Biochemist: The target is a DUF5063 domain-containing protein from Saprospiraceae.

Target sequence: MNTQFKEISAADYQLLVEAIPLIAILIAGADNEIDLKEKTWAEKIVKIRSYHNHFDLKSYYKDVDLQYAELFEKGMAELPVSAEERCSVISNKLSQLNPILRKLPMRTSSQLYTSFLAYAEQIARSSGGILRMMSVSKEETVWIGLPMIDPIFYDDFEEEE

Starting minibinder sequence: MTLEEFLEKATEDWNEESKEVVEELKEMFPDRRELVYQVYLLASGGGDPPNPEAKAYYEKVMQ

The two are predicted to dock like this:
């Protein structure tokens, strides 16, 4: 856990790590079963973010990458089979991030929030089918904005360091 | 700046394994505007990529 996360417990940090596989299941499974293409794409995004300077979150995404496959499969095994019930359970779990995000430096929380939104959108667009040039599915539209997470916006020019 | 120059600039810091994803995206997103969108999101995560020319190209394409 790097210095930008020093204000939260190891348990809180672990919940942030678990958020990424939960978002993947939420979006890719919003309407039905998760296919192999969506599952594979969601994991590739994590790996790219773990290799490169994605905001200041490279170390966070390395920790996510180490656990992603195991946490994803655990979620698939333990979460409800019904998409409606599963999304409700995931929504409740993700809402628990709000107090954690409020403890972090605002720059870090904003980067995490923005990163989560981008992740959700990329997964949703992959399930919409490139070859057909189709838009995001109606079911994914409900969750793509991550309505259970309070928006966090940060203006770089306001930061006093 | 051309599309190919954008793809190169946006991903210039990526390792070889990650750059292979760009080739997959080109097949997945044959529409230029969507391809630019997806690559930018991967490179920036919703923030800014390290290359300001890539950011400028993205903003122009998305308008």
């Amino acid at each position: 856990m790097n210095t930008q996360f020093k204000e939260i417990s190891a348990a809180d940090y672990q919940l942030l790590v678990e958020a990424i596989p939960l978002i993947a299941i939420l979006i890719a499974g919003a309407d039905n079963e998760i296919d192999l293409k969506e599952k594979t794409w969601a994991e590739k995004i994590v790996k790219i973010r773990s290799y490169h300077n994605h905001f200041d979150l490279k170390s966070y995404y390395k920790d996510v990458d180490l656990q992603y496959a195991e946490l994803f499969e655990k979620g698939m095994a333990e979460l409800p089979v019904s998409a409606e019930e599963r999304c409700s359970v995931i929504s409740n779990k993700l809402s628990q991030l709000n107090p954690i995000l409020r403890k972090l430096p605002m720059r870090t929380s904003s980067q995490l929030y923005t990163s989560f939104l981008a992740y959700a959108e990329q997964i949703a667009r992959s399930s919409g089918g490139i070859l057909r040039m189709m838009s995001v599915s109606k079911e994914e539209t409900v969750w793509i904005g991550l309505p259970m997470i309070d928006p966090i916006f940060y203006d770089d020019f306001e930061e006093e360091e | 700046m051309t599309l190919e120059e954008f793809l190169e600039k946006a991903t210039e810091d990526w390792n070889e394994e990650s750059k292979e994803v760009v080739e997959e995206l080109k097949e997945m997103f044959p529409d230029r505007r969507e391809l630019v969108y997806q690559v930018y999101l991967l490179a920036s995560g919703g923030g800014d990529p390290p290359n300001p020319e890539a950011k400028a190209y993205y903003e122009k394409v998305m308008q």

All structures and binding outcomes here come from computation rather than experiment.

In the first trial, what comes of changing the binder's aspartate 31 to tyrosine?

Structural biologist: The substitution is predicted to be harmless, with no real gain. Neither side chain makes a lasting contact with the target from this loop position. Some contacts around the target's Trp41 rearrange, but the starting design stays in place.

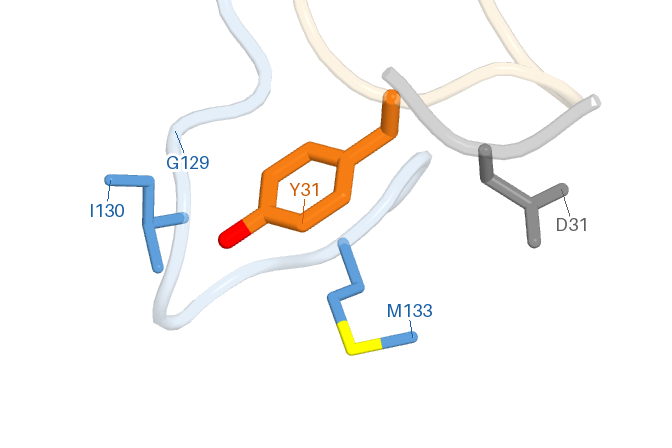
Aspartate 31 to tyrosine, with the old side chain in gray, the new one in orange, and the target's Gly129, Ile130 and Met133 in blue. Each close-up shows one of several predicted models, with close polar atoms joined by dashes; the text follows the consensus of the predictions, so the two can differ.

Biochemist: What about leucine 41 to arginine together with leucine 42 to methionine, in the binder's third helix?

Structural biologist: Computed binding stays about level, so neither is kept. The binder's Arg41 lies against the target's Ala118 and Gln122, as the leucine does, and Met42 still covers the target's Trp41, Ile45 and Ile48. Methionine and the hydrocarbon stem of arginine can probably both stand in for leucine here.

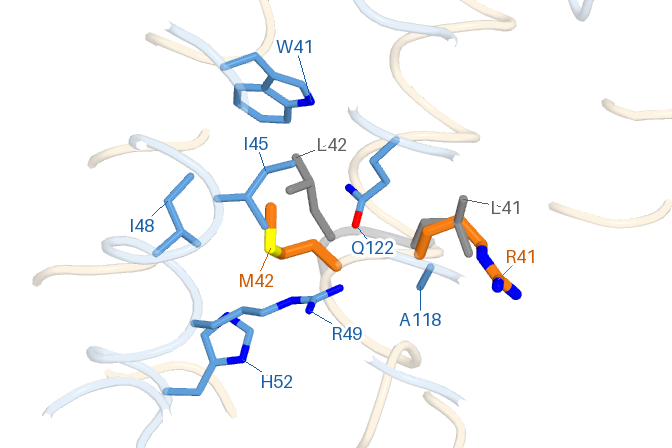
Leucine 41 to arginine and leucine 42 to methionine, with target residues including Trp41, Ile45, Ile48, Ala118 and Gln122.

Biochemist: And tyrosine 37 to phenylalanine, in the same helix?

Structural biologist: This outperforms the start in silico and becomes the best design so far. Tyr37 hydrogen-bonds to the target's Glu121 and rests against Glu121 and Arg125. Phe37 gives up that bond but keeps the packing and adds the target's Gln122. Elsewhere, the binder's Phe29 gains contact with the target's Trp41. Without the hydroxyl, the ring may be freer to settle along these long side chains.

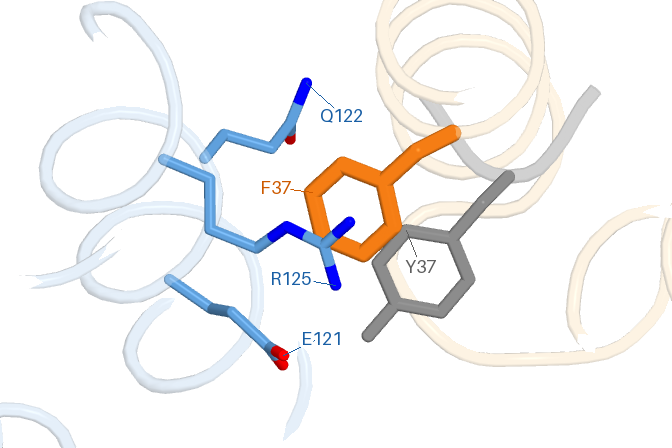
Tyrosine 37 to phenylalanine, beside the target's Glu121, Gln122 and Arg125.

Biochemist: With Phe37 carried forward, how does methionine 28 to lysine fare?

Structural biologist: The modelled interaction gets weaker. Met28, in the binder's second helix, lies against the target's Trp41 and Lys44, and its backbone hydrogen-bonds to the target's Lys37. Lys28 holds none of these contacts. A positive charge is probably a poor substitute for a nonpolar side chain so near the target's lysines.

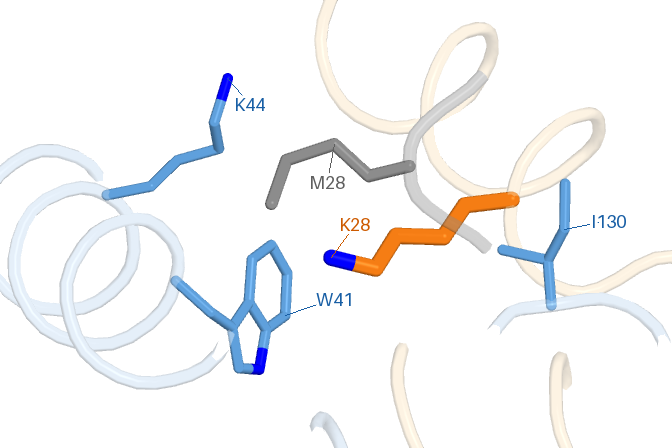
Methionine 28 to lysine, with the target's Trp41, Lys44 and Ile130.

Biochemist: What happens with phenylalanine 37 to tyrosine plus glutamate 59 to aspartate?

Structural biologist: Computed binding goes down. Tyr37 recovers its hydrogen bond to the target's Glu121 and loses touch with Gln122. Binder position 59, in the fourth helix, has no stable contact either way. Given the earlier comparison at position 37 alone, the returning hydroxyl is the likelier cause.

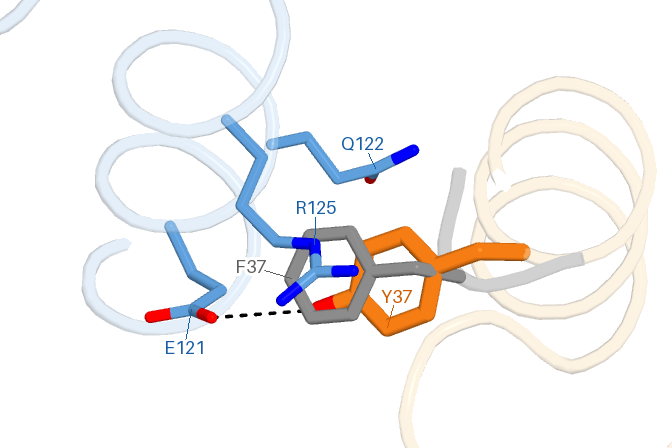
Phenylalanine 37 to tyrosine, beside the target's Glu121, Gln122 and Arg125.

Biochemist: How about phenylalanine 29 to isoleucine, in the loop after the second helix?

Structural biologist: It is predicted to be harmful. Phe29 touches the target's Trp41 and Ser126, whereas Ile29 meets the target's Met133 instead. The neighbouring binder residue Met28 also loses its hold on the target's Lys37 and Trp41, which suggests that the flat ring helps organize this patch.

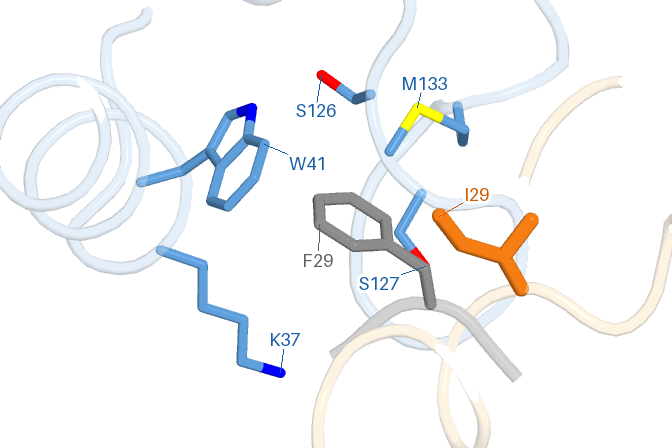
Phenylalanine 29 to isoleucine, with target residues including Lys37, Trp41, Ser126 and Met133.

Biochemist: The next trial pairs leucine 25 to phenylalanine with glutamine 38 to arginine. What is the result?

Structural biologist: The pair underperforms in silico, and the binder shifts on the target. Phe25, in the second helix, reaches the target's Lys44 as well as Trp41. Gln38, in the third, hydrogen-bonds to the target's Trp41 and Gln122; Arg38 loses those bonds and makes one to the backbone of the target's Ser126. Added bulk or lost bonds could be responsible, and this trial cannot separate them.

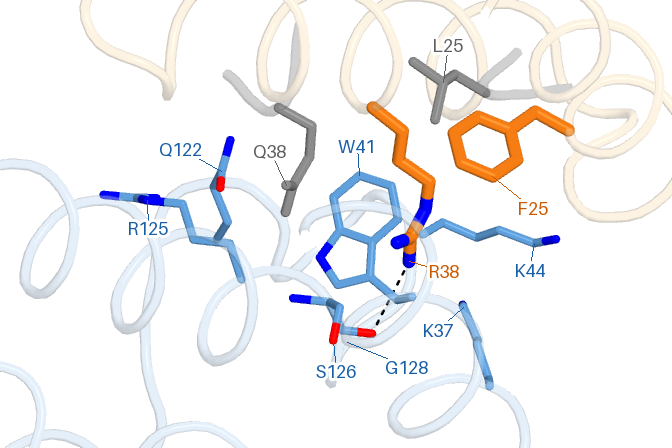
Leucine 25 to phenylalanine and glutamine 38 to arginine, with target residues including Trp41, Lys44, Gln122 and Ser126.

Biochemist: And tryptophan 14 to glutamine with leucine 42 to lysine?

Structural biologist: Computed binding goes down sharply, and the binder can no longer be placed reliably. Beforehand, its loop residue Trp14 covers the target's Ile48 and His52, while Leu42 sits against the target's Trp41, Ile45 and Ile48. Polar replacements probably suit this largely hydrophobic surface badly, though neither can be blamed alone.

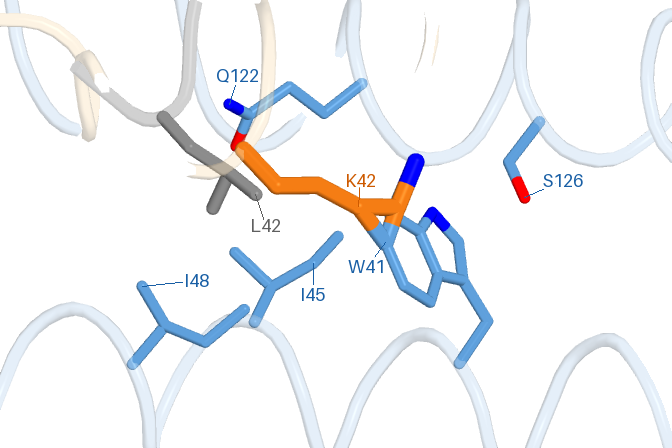
Leucine 42 to lysine, with target residues including Trp41, Ile45 and Ile48.

Biochemist: What does aspartate 31 to proline do?

Structural biologist: The modelled interaction is about as strong as before, and Asp31 stays. Proline restricts the loop backbone but forms no persistent contact with the target. As with tyrosine, the position seems tolerant because it contributes little to the interface.

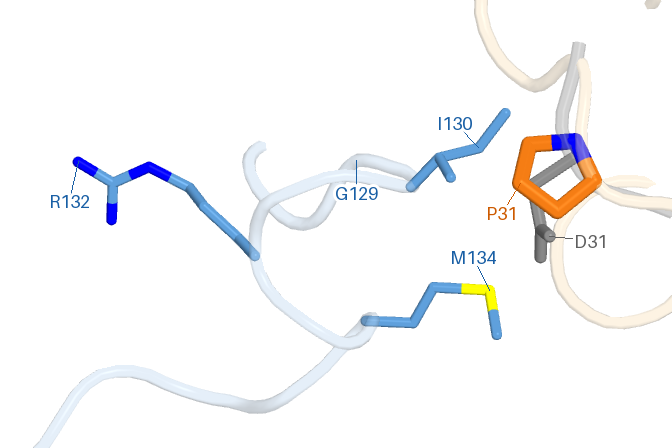
Aspartate 31 to proline, with the target's Gly129, Ile130, Arg132 and Met134.

Biochemist: And phenylalanine 29 to glutamine?

Structural biologist: That substitution is predicted to be harmful. Gln29 hydrogen-bonds to the backbone of the target's Ile130 but leaves Trp41 and Ser126, and the binder's Met28 again loses contacts. Both a branched nonpolar residue and a polar one fall short here, pointing to a preference for the aromatic ring.

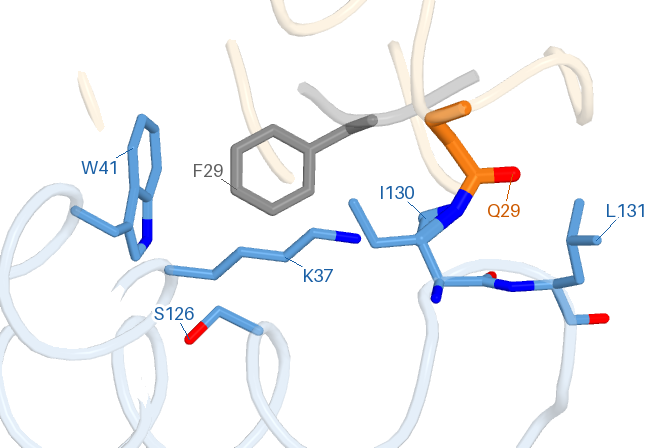
Phenylalanine 29 to glutamine, with target residues including Trp41, Ser126 and Ile130.

Biochemist: How does methionine 28 to glutamate compare with the best design so far?

Structural biologist: It underperforms in silico. Glu28 keeps the backbone hydrogen bond to the target's Lys37 but no longer lies against Trp41 and Lys44. Since either charge does worse, the loss of methionine's nonpolar packing is a better explanation than repulsion alone.

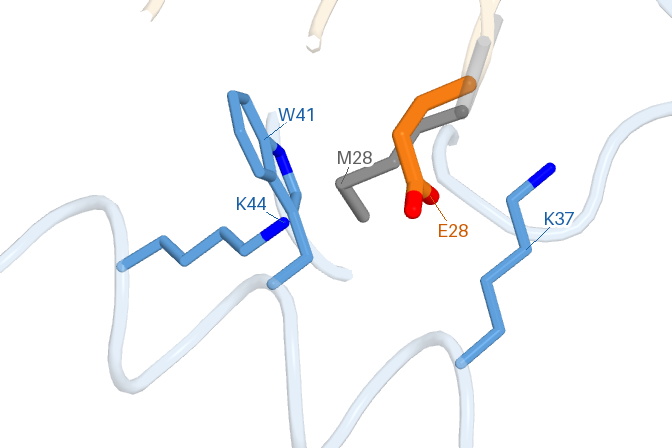
Methionine 28 to glutamate, with the target's Lys37, Trp41 and Lys44.

Biochemist: What about serine 44 to isoleucine, in the binder's third helix?

Structural biologist: Computed binding goes down. Ser44 only grazes the target's His54 and Phe55, and Ile44 just brushes His54. A hydrogen bond to the target's His52 passes from the binder's Trp14 to Ser18, but the contacts do not really explain the loss.

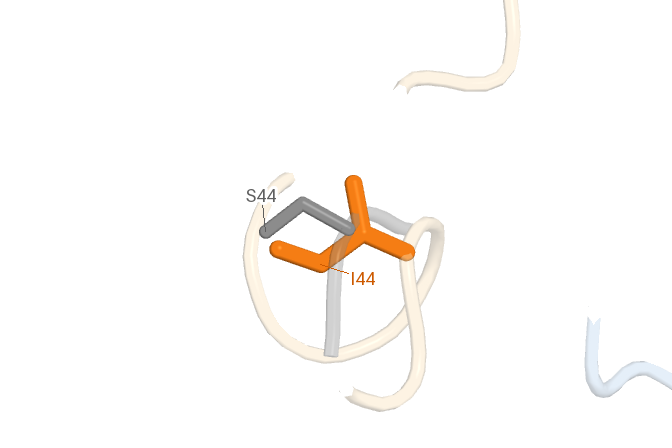
Serine 44 to isoleucine, with no target residue near enough to be drawn.

Biochemist: What comes of combining methionine 28 to lysine with phenylalanine 37 to arginine?

Structural biologist: The modelled interaction gets weaker. Lys28 makes only glancing contact with the target. Arg37 forms a salt bridge with the target's Glu121, but also brings its charge close to the target's Arg125, which may offset the attraction. Lys28 already underperforms alone, so the arginine's own effect is uncertain.

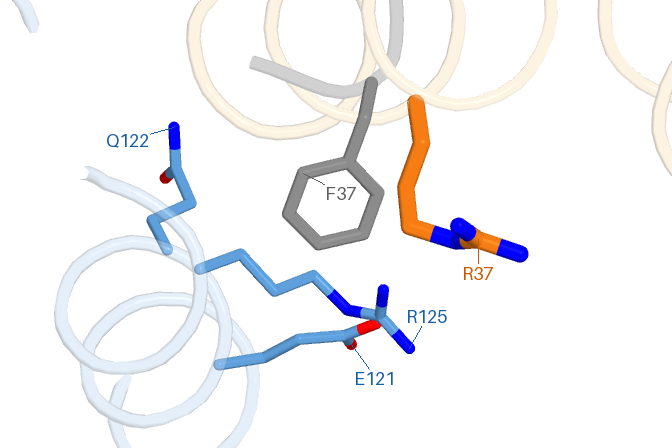
Phenylalanine 37 to arginine, beside the target's Glu121, Gln122 and Arg125.

Biochemist: And leucine 25 to alanine?

Structural biologist: Computed binding goes up by a large margin, making this the best design so far. Ala25 still touches the target's Trp41, and the binder's Val21, a helical turn away, now reaches that ring too. The binder's Ser18 takes over from Trp14 in hydrogen-bonding to the target's His52, while Met28 loses its backbone bond to the target's Lys37. The small methyl group plausibly lets the second helix fit better around the bulky tryptophan. That agrees with the poorer result for the pair containing Phe25.

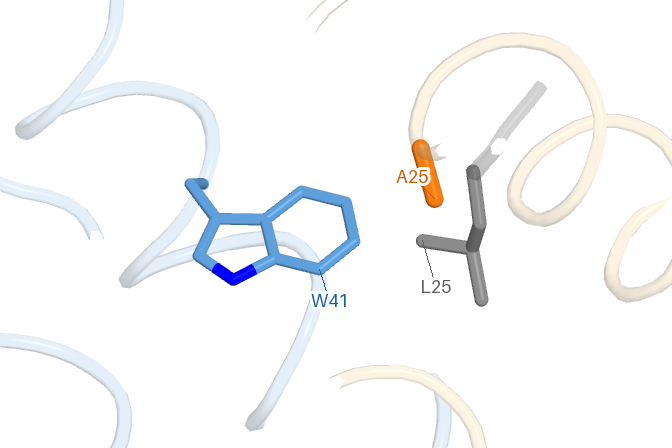
Leucine 25 to alanine, beside the target's Trp41.

Biochemist: With Ala25 and Phe37 in place, what does glutamate 24 to arginine do?

Structural biologist: It is predicted to be very harmful. Glu24, in the second helix, lies against the target's Lys44 and forms a salt bridge with it. With Arg24, no dependable bound arrangement emerges, so new contacts cannot be described. Turning attraction into repulsion is the likely cause.

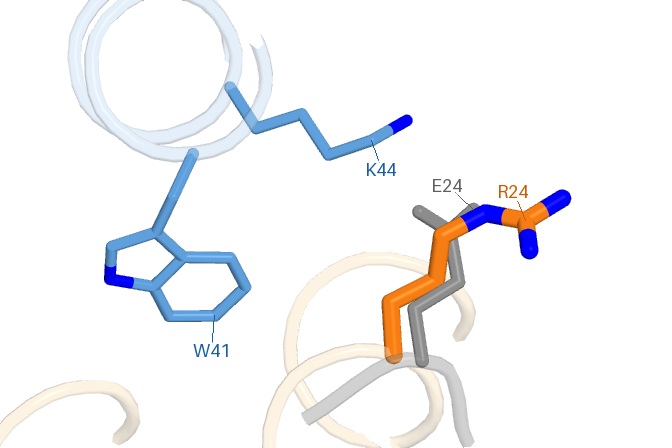
Glutamate 24 to arginine, with the variant overlaid on the earlier design's pose beside the target's Trp41 and Lys44.

Biochemist: How about tryptophan 14 to phenylalanine together with proline 49 to phenylalanine?

Structural biologist: The pair is predicted to be helpful, and both loop substitutions enter the best design so far. Phe14 keeps the packing against the target's Ile48 and His52, while Phe49 rests on the target's His54, which Pro49 hardly reaches. The binder's Asn15 and Glu17 gain contacts with the target's His52 and Tyr51 respectively, though some packing is lost elsewhere. Either substitution, or both, could supply the gain.

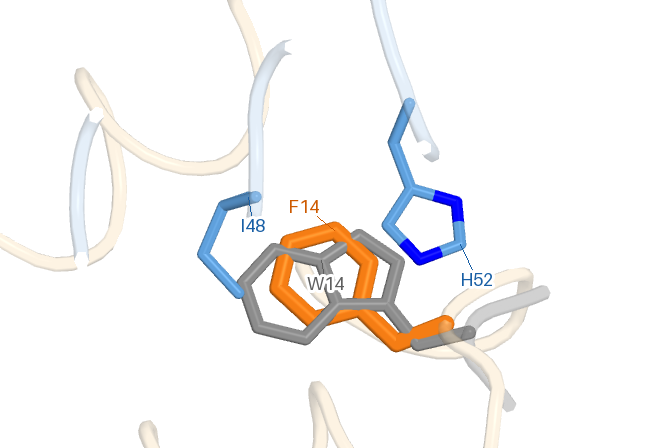
Tryptophan 14 to phenylalanine, beside the target's Ile48 and His52.

Biochemist: From there, what happens with phenylalanine 14 to serine?

Structural biologist: The modelled interaction gets much weaker. Ser14 loses the target's Ile48 and scarcely reaches His52, and the binder's Asn15 and Ser18 lose their hydrogen bonds to that histidine. A large ring at position 14 seems both to cover this surface and to hold its neighbours in position.

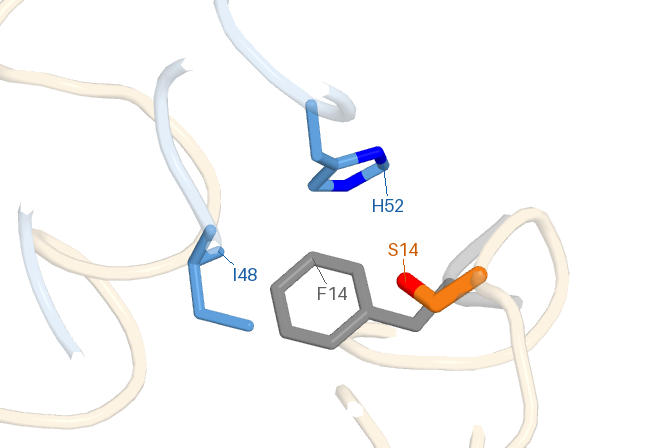
Phenylalanine 14 to serine, with the target's Ile48 and His52.

Biochemist: And alanine 56 to glutamate?

Structural biologist: It is predicted to be harmless but brings no clear benefit, so Ala56 stays. Neither residue engages the target consistently from the fourth helix, which probably explains why the added charge matters little.

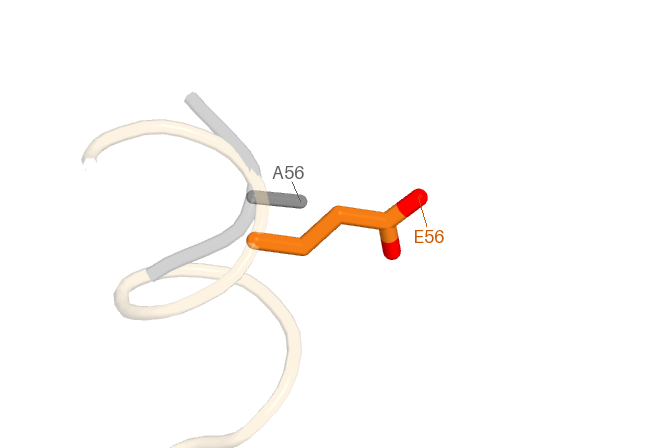
Alanine 56 to glutamate, with no target residue near enough to be drawn.

Biochemist: Which design is best overall?

Structural biologist: The one carrying tryptophan 14 to phenylalanine, leucine 25 to alanine, tyrosine 37 to phenylalanine and proline 49 to phenylalanine. It far outperforms the start in silico, and its interface is predicted with confidence.

Final sequence: MTLEEFLEKATEDFNEESKEVVEEAKEMFPDRRELVFQVYLLASGGGDFPNPEAKAYYEKVMQ

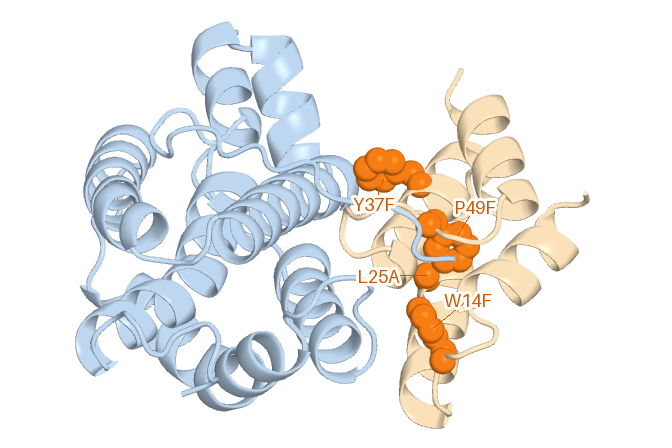
The whole final complex, with the target in pale blue, the binder in pale orange and the side chains that differ from the start as orange spheres.

Biochemist: So what does this target want from a binder?

Structural biologist: The predictions favor a well-fitted nonpolar surface around the target's Trp41, Ile45 and Ile48. On the binder, that means a small residue at 25, methionine at 28, an aromatic ring at 29 and a hydrophobic side chain at 42, supported by Val21. They also favor an aromatic residue at binder position 14, against the target's Ile48 and His52, and phenylalanine over tyrosine at 37, along the target's Glu121, Gln122 and Arg125. A ring at 49 facing the target's His54 may help, though it is never tested alone.

Among polar contacts, the best design keeps salt bridges from its Glu24 to the target's Lys44 and from its untested Glu34 to the target's Arg125, plus hydrogen bonds from Gln38 to the target's Trp41 and Gln122. Binder positions 31 and 56 appear tolerant.

The predictions argue against giving the binder a positive charge at 24, bulk at 25, either charge at 28, a small polar residue at 14 or isoleucine at 44. They also disfavor trading the ring packing at 29 or 37 for a new hydrogen bond.